# Designing a minibinder against a DUF1059 domain-containing protein from Ignavibacteria

Target sequence: MMNYQLKCKDLGFDSCDFISTGNSDNELKRKFYFHTMISHEKELKQMAEEKKIELHNLVKRILDNQN

Starting binder: GSINVMGWKIISKDEKFAEKFARMISFFFKNEKDFEDFLSDSPDDVKEKYSSKDGSIKIYEMTLNLKDKELNVSLIIDKKNKKIIGKFKLKKLN

This is the structural model for those sequences.
Amino acid sequence: MMNYQLKCKDLGFDSCDFISTGNSDNELKRKFYFHTMISHEKELKQMAEEKKIELHNLVKRILDNQN
Amino acid sequence: GSINVMGWKIISKDEKFAEKFARMISFFFKNEKDFEDFLSDSPDDVKEKYSSKDGSIKIYEMTLNLKDKELNVSLIIDKKNKKIIGKFKLKKLN
């Protein structure tokens, strides 16, 4: 069984142990996005635009590599 | 209250939820199309509680486990009017 994962630590949330797991890119992203909405709200409020773009690209790269 | 993001109106009785959801959308999606594509995908991980005959109105429910807490998310998505009505419940786990 293929295990797709998105780890908060790989995405720049160094002190967070959350790992999104699922069977599709969109399942992984949905779980991760809602997790960040609740658990990382302060970071989302303060994060620079360059960091936002970097995070988007990291998510894409990680998901593409798990294909 | 309501907040507009990516061409969508986010509505919640809890104004803080609308702000949180809009911030997350603004953070993770490049543009309206990107967000709409995300909404159009058929989710395997969420419970679809309702879909209108033409698919324009859907109600989704999702549960996330966050170590000591459980987050329940309910969304009413109205694609014709580009409106999302949302509610969060955060529950402590024993």
């Amino acid at each position: 069984m293929m295990n797709y994962q998105l780890k908060c630590k790989d995405l720049g949330f160094d002190s967070c142990d959350f790992i999104s797991t699922g069977n599709s890119d969109n399942e992984l992203k949905r779980k991760f996005y809602f997790h960040t909405m609740i658990s990382h709200e302060k970071e989302l409020k303060q994060m620079a635009e360059e960091k936002k773009i970097e995070l988007h690209n990291l998510v894409k790269r990680i998901l593409d590599n798990q294909n | 209250g309501s907040i507009n993001v990516m061409g969508w109106k986010i509505i919640s009785k809890d104004e803080k939820f609308a702000e949180k959801f809009a911030r997350m959308i603004s953070f993770f999606f490049k543009n309206e199309k990107d967000f709409e594509d995300f909404l159009s995908d058929s989710p395997d991980d969420v419970k679809e509680k309702y879909s209108s005959k033409d698919g324009s109105i859907k109600i989704y429910e999702m549960t996330l486990n966050l170590k000591d807490k459980e987050l329940n998310v309910s969304l009413i998505i109205d694609k014709k009017n580009k409106k999302i009505i949302g509610k969060f419940k955060l529950k402590k786990l024993n």

All structures and binding outcomes below were computed, and none was measured in an experiment.

## Step 1: F21K, M24L, D45E and L71R

In the starting binder, the initial reference, F21 and M24 on helix 1 lay against target F34 and M37, with M24 also reaching Y33. Binder D45 formed a salt bridge with target R30, and binder L71 touched target I38.

Together, the substitutions were predicted to weaken binding greatly, and no reliable complex emerged. F21K and L71R both put charge against a hydrophobic surface, a plausible but unisolated cause.

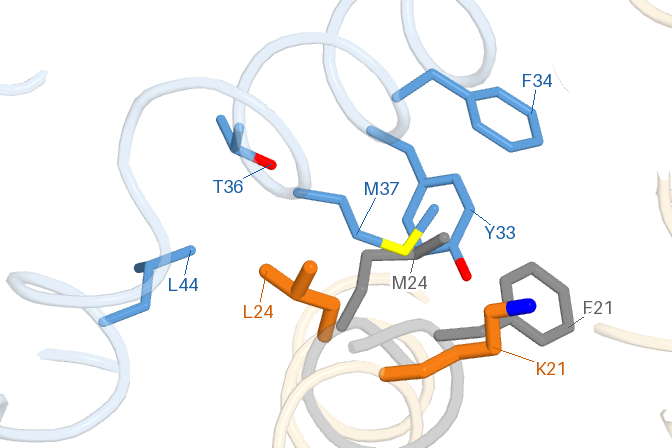
Binder M24L and F21K near target Y33, F34 and M37, with old side chains gray, new ones orange and target residues blue. These views use one predicted model apiece and draw its polar contacts as dashes; the discussion ignores those that don't recur across predictions.

## Step 2: F38L and S42E

Binder F38, on helix 2, rested on target R30 and Y33, while the loop residue S42 had no lasting contact.

This variant was more likely to bind, by the model, and became the reference. L38 kept those partners, added target N26 and K29, and made a backbone hydrogen bond with R30. E42 found no partner, but binder D41 gained a salt bridge to target R30. The smaller leucine may have let this region settle differently, though neither substitution was tested alone.

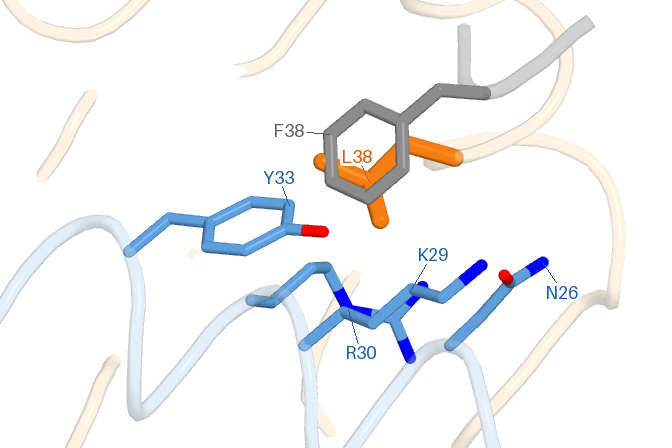
Binder F38L beside target N26, K29, R30 and Y33.

## Step 3: F21K and L38Y

Binder F21 covered target F34 and M37, and the new L38 sat among target N26, K29, R30 and Y33.

Predicted binding fell sharply, and the model could not place the binder with confidence. Burying a lysine was again a suspect, although the tyrosine could also have contributed.

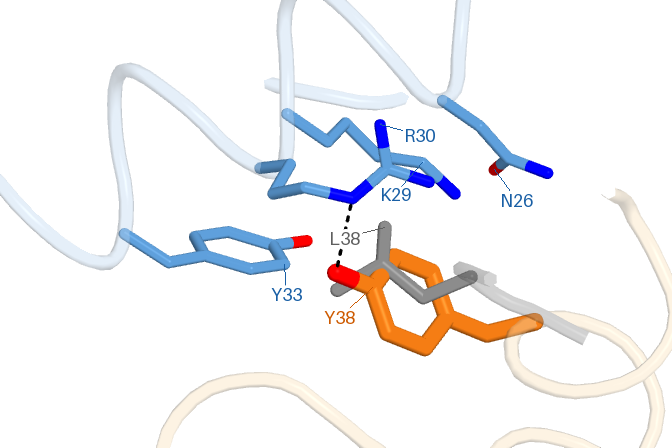
Binder L38Y with target N26, K29, R30 and Y33.

## Step 4: K20I and S26W

On binder helix 1, K20 touched target M37 and E41, and S26 shared a backbone hydrogen bond with target K52.

The pair made binding much less likely, by the model. I20 kept both neighbors, but W26 made no steady contact, and binder R23 lost its salt bridge to target E41. Removing a positive charge near E41, or adding bulk at position 26, may have disturbed the helix's fit.

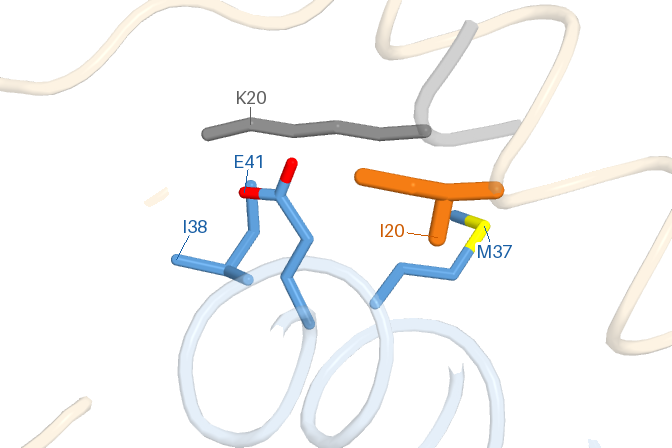
Binder K20I next to target M37, I38 and E41.

## Step 5: F17K, R23Q, L64V and L90A

Binder F17 touched target M37 and I38, and R23 paired with target E41 while lying along L44 and K45. From the binder's strands, L64 met target F34 and L90 met I38.

The model predicted far weaker binding and gave no dependable arrangement. Losing a salt bridge while reducing hydrophobic coverage probably cost too much, but the blame could not be divided.

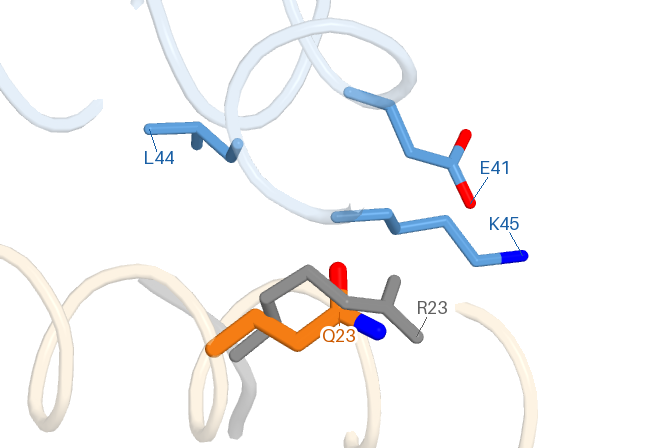
Binder R23Q with target E41, L44 and K45.

## Step 6: R23H, M24Y, S26V and K67H

Binder R23 bridged to target E41, M24 nestled against target Y33, F34 and M37, and S26 had its backbone bond to target K52. Binder K67, in a loop, only grazed target D17 and F18.

This set was also much less likely to bind, by the model, with no credible docking. Histidine is short and mostly neutral, so it may have replaced R23 poorly, and tyrosine may have crowded position 24.

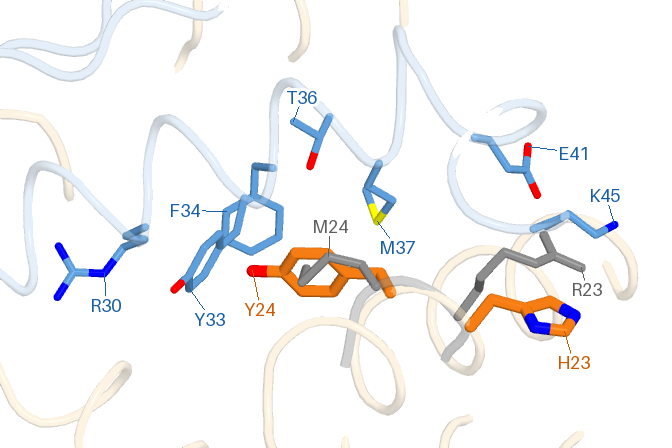
Binder M24Y and R23H near target Y33, F34, M37, E41 and K45.

## Step 7: L64W

Binder L64, on strand 4, leaned on target F34.

This substitution alone was predicted to weaken binding severely, leaving the complex unresolved. Tryptophan is hydrophobic too, so its size and shape were the likely problem.

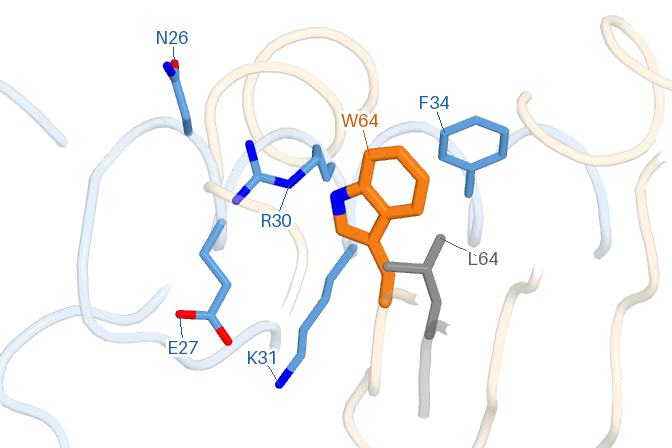
Binder L64W, overlaid on the earlier design's pose, near target R30, K31 and F34.

## Step 8: R23K and F27K

Besides R23 and its salt bridge to target E41, this step altered binder F27, which lay among target L44, M47, K52 and L55 and made a backbone hydrogen bond with H56.

Binding was predicted to be much weaker. K23 kept the charge but no longer engaged E41. K27 hydrogen-bonded to the backbone of target M47 but lost L55 and H56. That polar bond probably could not repay the loss of a ring in a largely nonpolar site, and the missing salt bridge may have added to the cost.

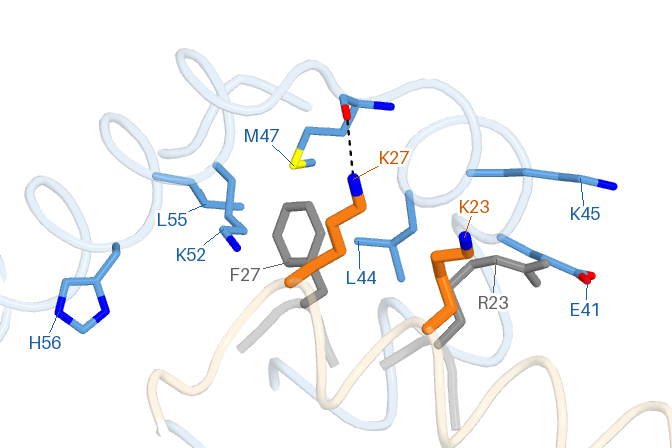
Binder F27K and R23K with target E41, L44, M47, K52, L55 and H56.

## Step 9: F28Y

Binder F28, at the end of helix 1, touched target F32, Y33 and T36.

Tyrosine was predicted to strengthen binding, and this variant became the reference. Y28 kept Y33, traded F32 for H56 and hydrogen-bonded to target T36. The likely benefit was that the added hydroxyl found a polar partner while the ring still provided packing.

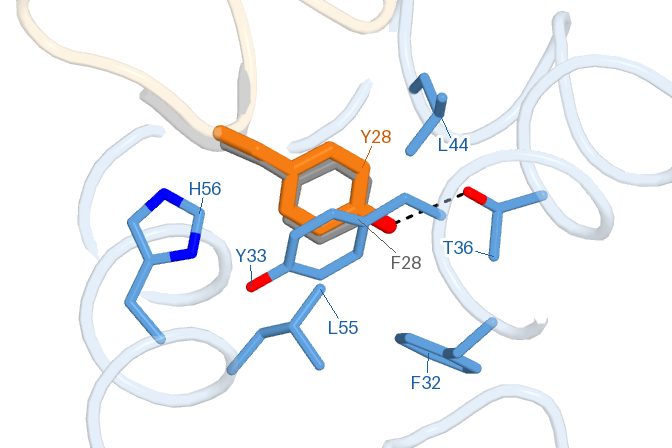
Binder F28Y among target F32, Y33, T36 and H56.

## Step 10: K69F

Binder K69, on strand 5, lay against target I38.

Predicted binding was essentially unchanged, so the reference stayed. F69 touched the same residue, suggesting that lysine's carbon chain already supplied what this position could offer.

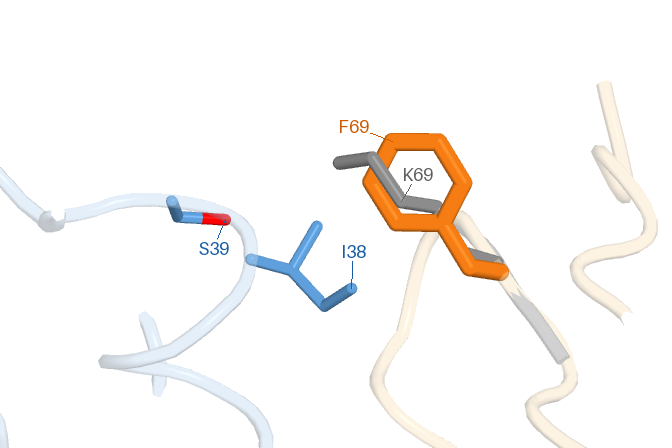
Binder K69F beside target I38 and S39.

## Step 11: R23Y and K69P

Binder R23 still spanned target E41, L44 and K45, and K69 still met target I38.

The variant was less likely to bind, by the model. Y23 retained only K45, P69 had no consistent partner, and binder K20 lost its packing against target E41. The broken salt bridge could explain this, as could proline, which lacks the backbone NH used in strand pairing.

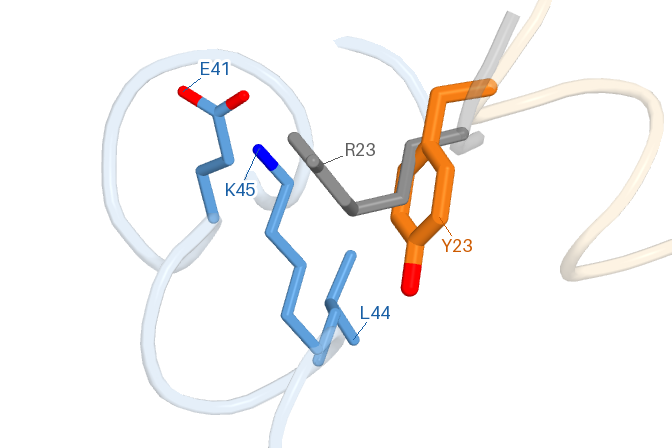
Binder R23Y with target E41, L44 and K45.

## Step 12: V46I

The binder's loop residue V46 touched target R30.

Isoleucine left predicted binding about the same and was not kept. It met only R30, so the extra carbon apparently found little more to cover.

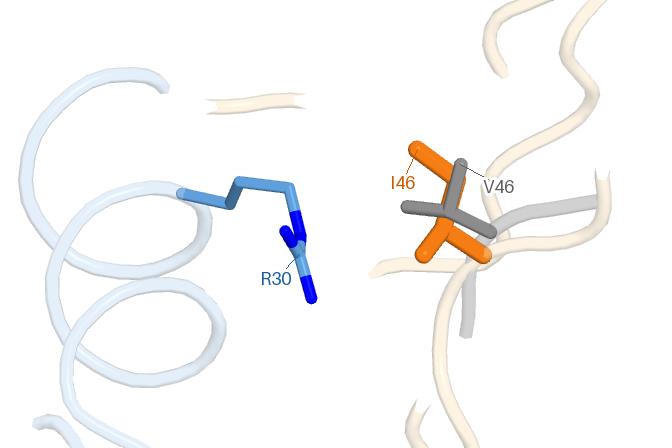
Binder V46I against target R30.

## Step 13: S26G, E32L, L38F and E42S

Binder S26 now only brushed target K52, while E32 on helix 2 and E42 had no stable contacts. Binder L38 lay against target N26, K29, R30 and Y33. The last two substitutions reversed step 2.

The combination was predicted to strengthen binding and became the reference. G26 and L32 added no contacts. F38 kept its predecessor's partners except N26, while S42 gained a backbone hydrogen bond with target R30, and binder D41 gained such bonds with N26 and R30. A better-seated loop may have helped, but no single substitution could be credited. Evidently L38 and E42 were dispensable in this background.

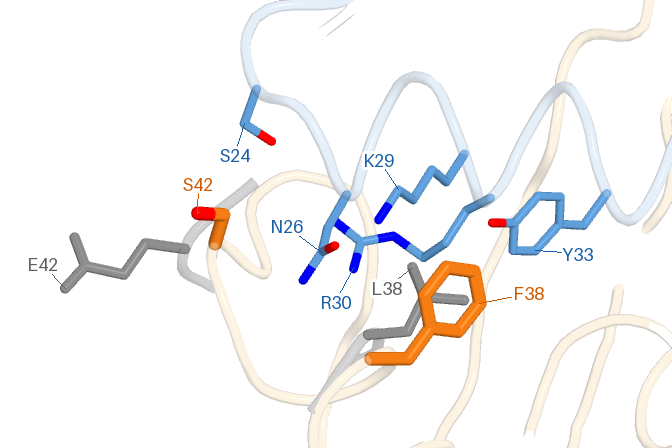
Binder L38F and E42S near target S24, N26, K29, R30 and Y33.

## Step 14: F27P and S42F

Binder F27 contacted target L44, M47, K52, L55 and H56, and S42 had its backbone bond with target R30.

Binding became far less likely, by the model, and no trustworthy pose remained. Proline removed the aromatic ring and could have distorted helix 1, while F42 may have disrupted the loop.

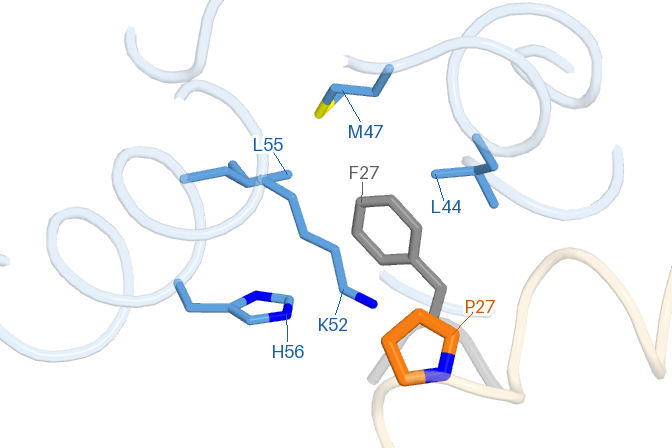
Binder F27P, overlaid on the earlier design's pose, with target L44, M47, K52, L55 and H56.

## Step 15: F17K

Binder F17, on helix 1, rested against target M37 and I38.

The model predicted little change in binding, and the reference stood. K17 only skimmed those residues, while binder F88 picked up target M37. Position 17 therefore seemed peripheral, which hinted that the other substitutions mattered more in step 5, although the background differed.

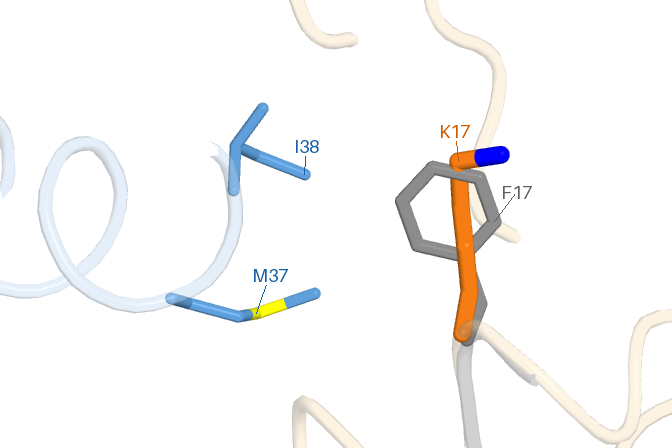
Binder F17K beside target M37 and I38.

## Step 16: F17W and F21G

Binder F17 touched target M37 and I38, and one helical turn away, F21 covered target F34 and M37.

These substitutions were predicted to weaken binding substantially. W17 kept both partners, whereas G21 lost F34 and scarcely reached M37. Glycine probably left a cavity and loosened the helix, though a cost from tryptophan could not be excluded.

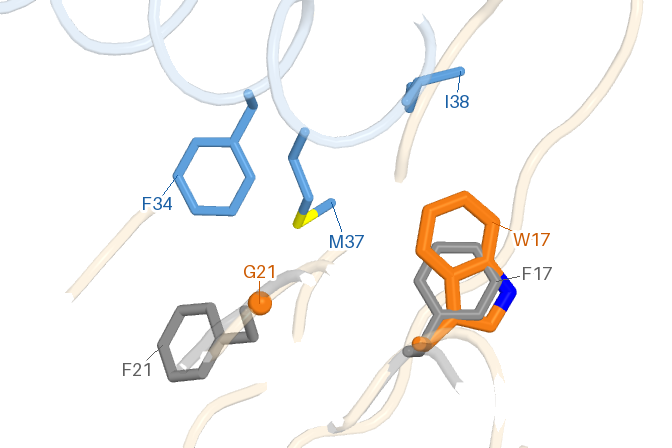
Binder F17W and F21G with target F34, M37 and I38.

## The resulting design

The best design was the reference from step 13: GSINVMGWKIISKDEKFAEKFARMIGFYFKNLKDFEDFLSDSPDDVKEKYSSKDGSIKIYEMTLNLKDKELNVSLIIDKKNKKIIGKFKLKKLN

It differed from the start by S26G, F28Y and E32L, had a confidently modelled interface, and was predicted to bind far more strongly.

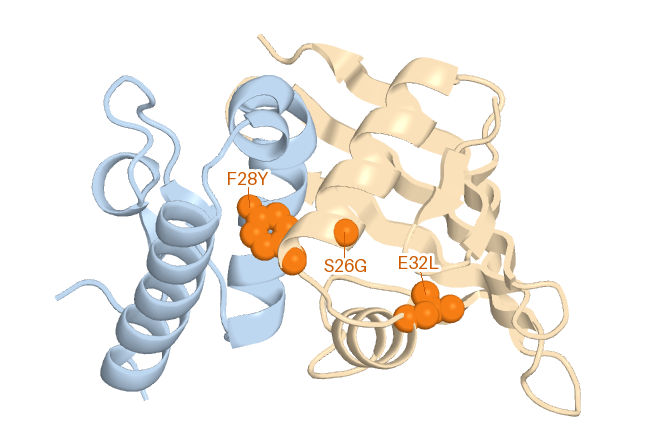
The whole final complex, with the target pale blue, the binder pale orange and side chains that differ from the start as orange spheres.

## What this target wants from a binder

The predictions favored hydrophobic coverage of target Y33, F34, M37 and I38, supplied by binder F21 and M24 and strand residues including L64 and L71. They also favored binder F27 against target L44, M47 and L55. The clearest single gain was tyrosine at binder position 28, combining ring packing with a hydrogen bond to target T36.

Around that core, the favored design paired binder K20 and R23 with target E41, and binder D45 with target R30. Every variant replacing R23 had weaker predicted binding, even with lysine, though each carried other substitutions. Leucine or phenylalanine served at binder position 38, and positions 17, 46 and 69 each tolerated a substitution without gain.

The predictions argued against tryptophan at binder position 64 and, less directly, against charge or loss of bulk at 21 and 27, and proline in the contacting helix or strands.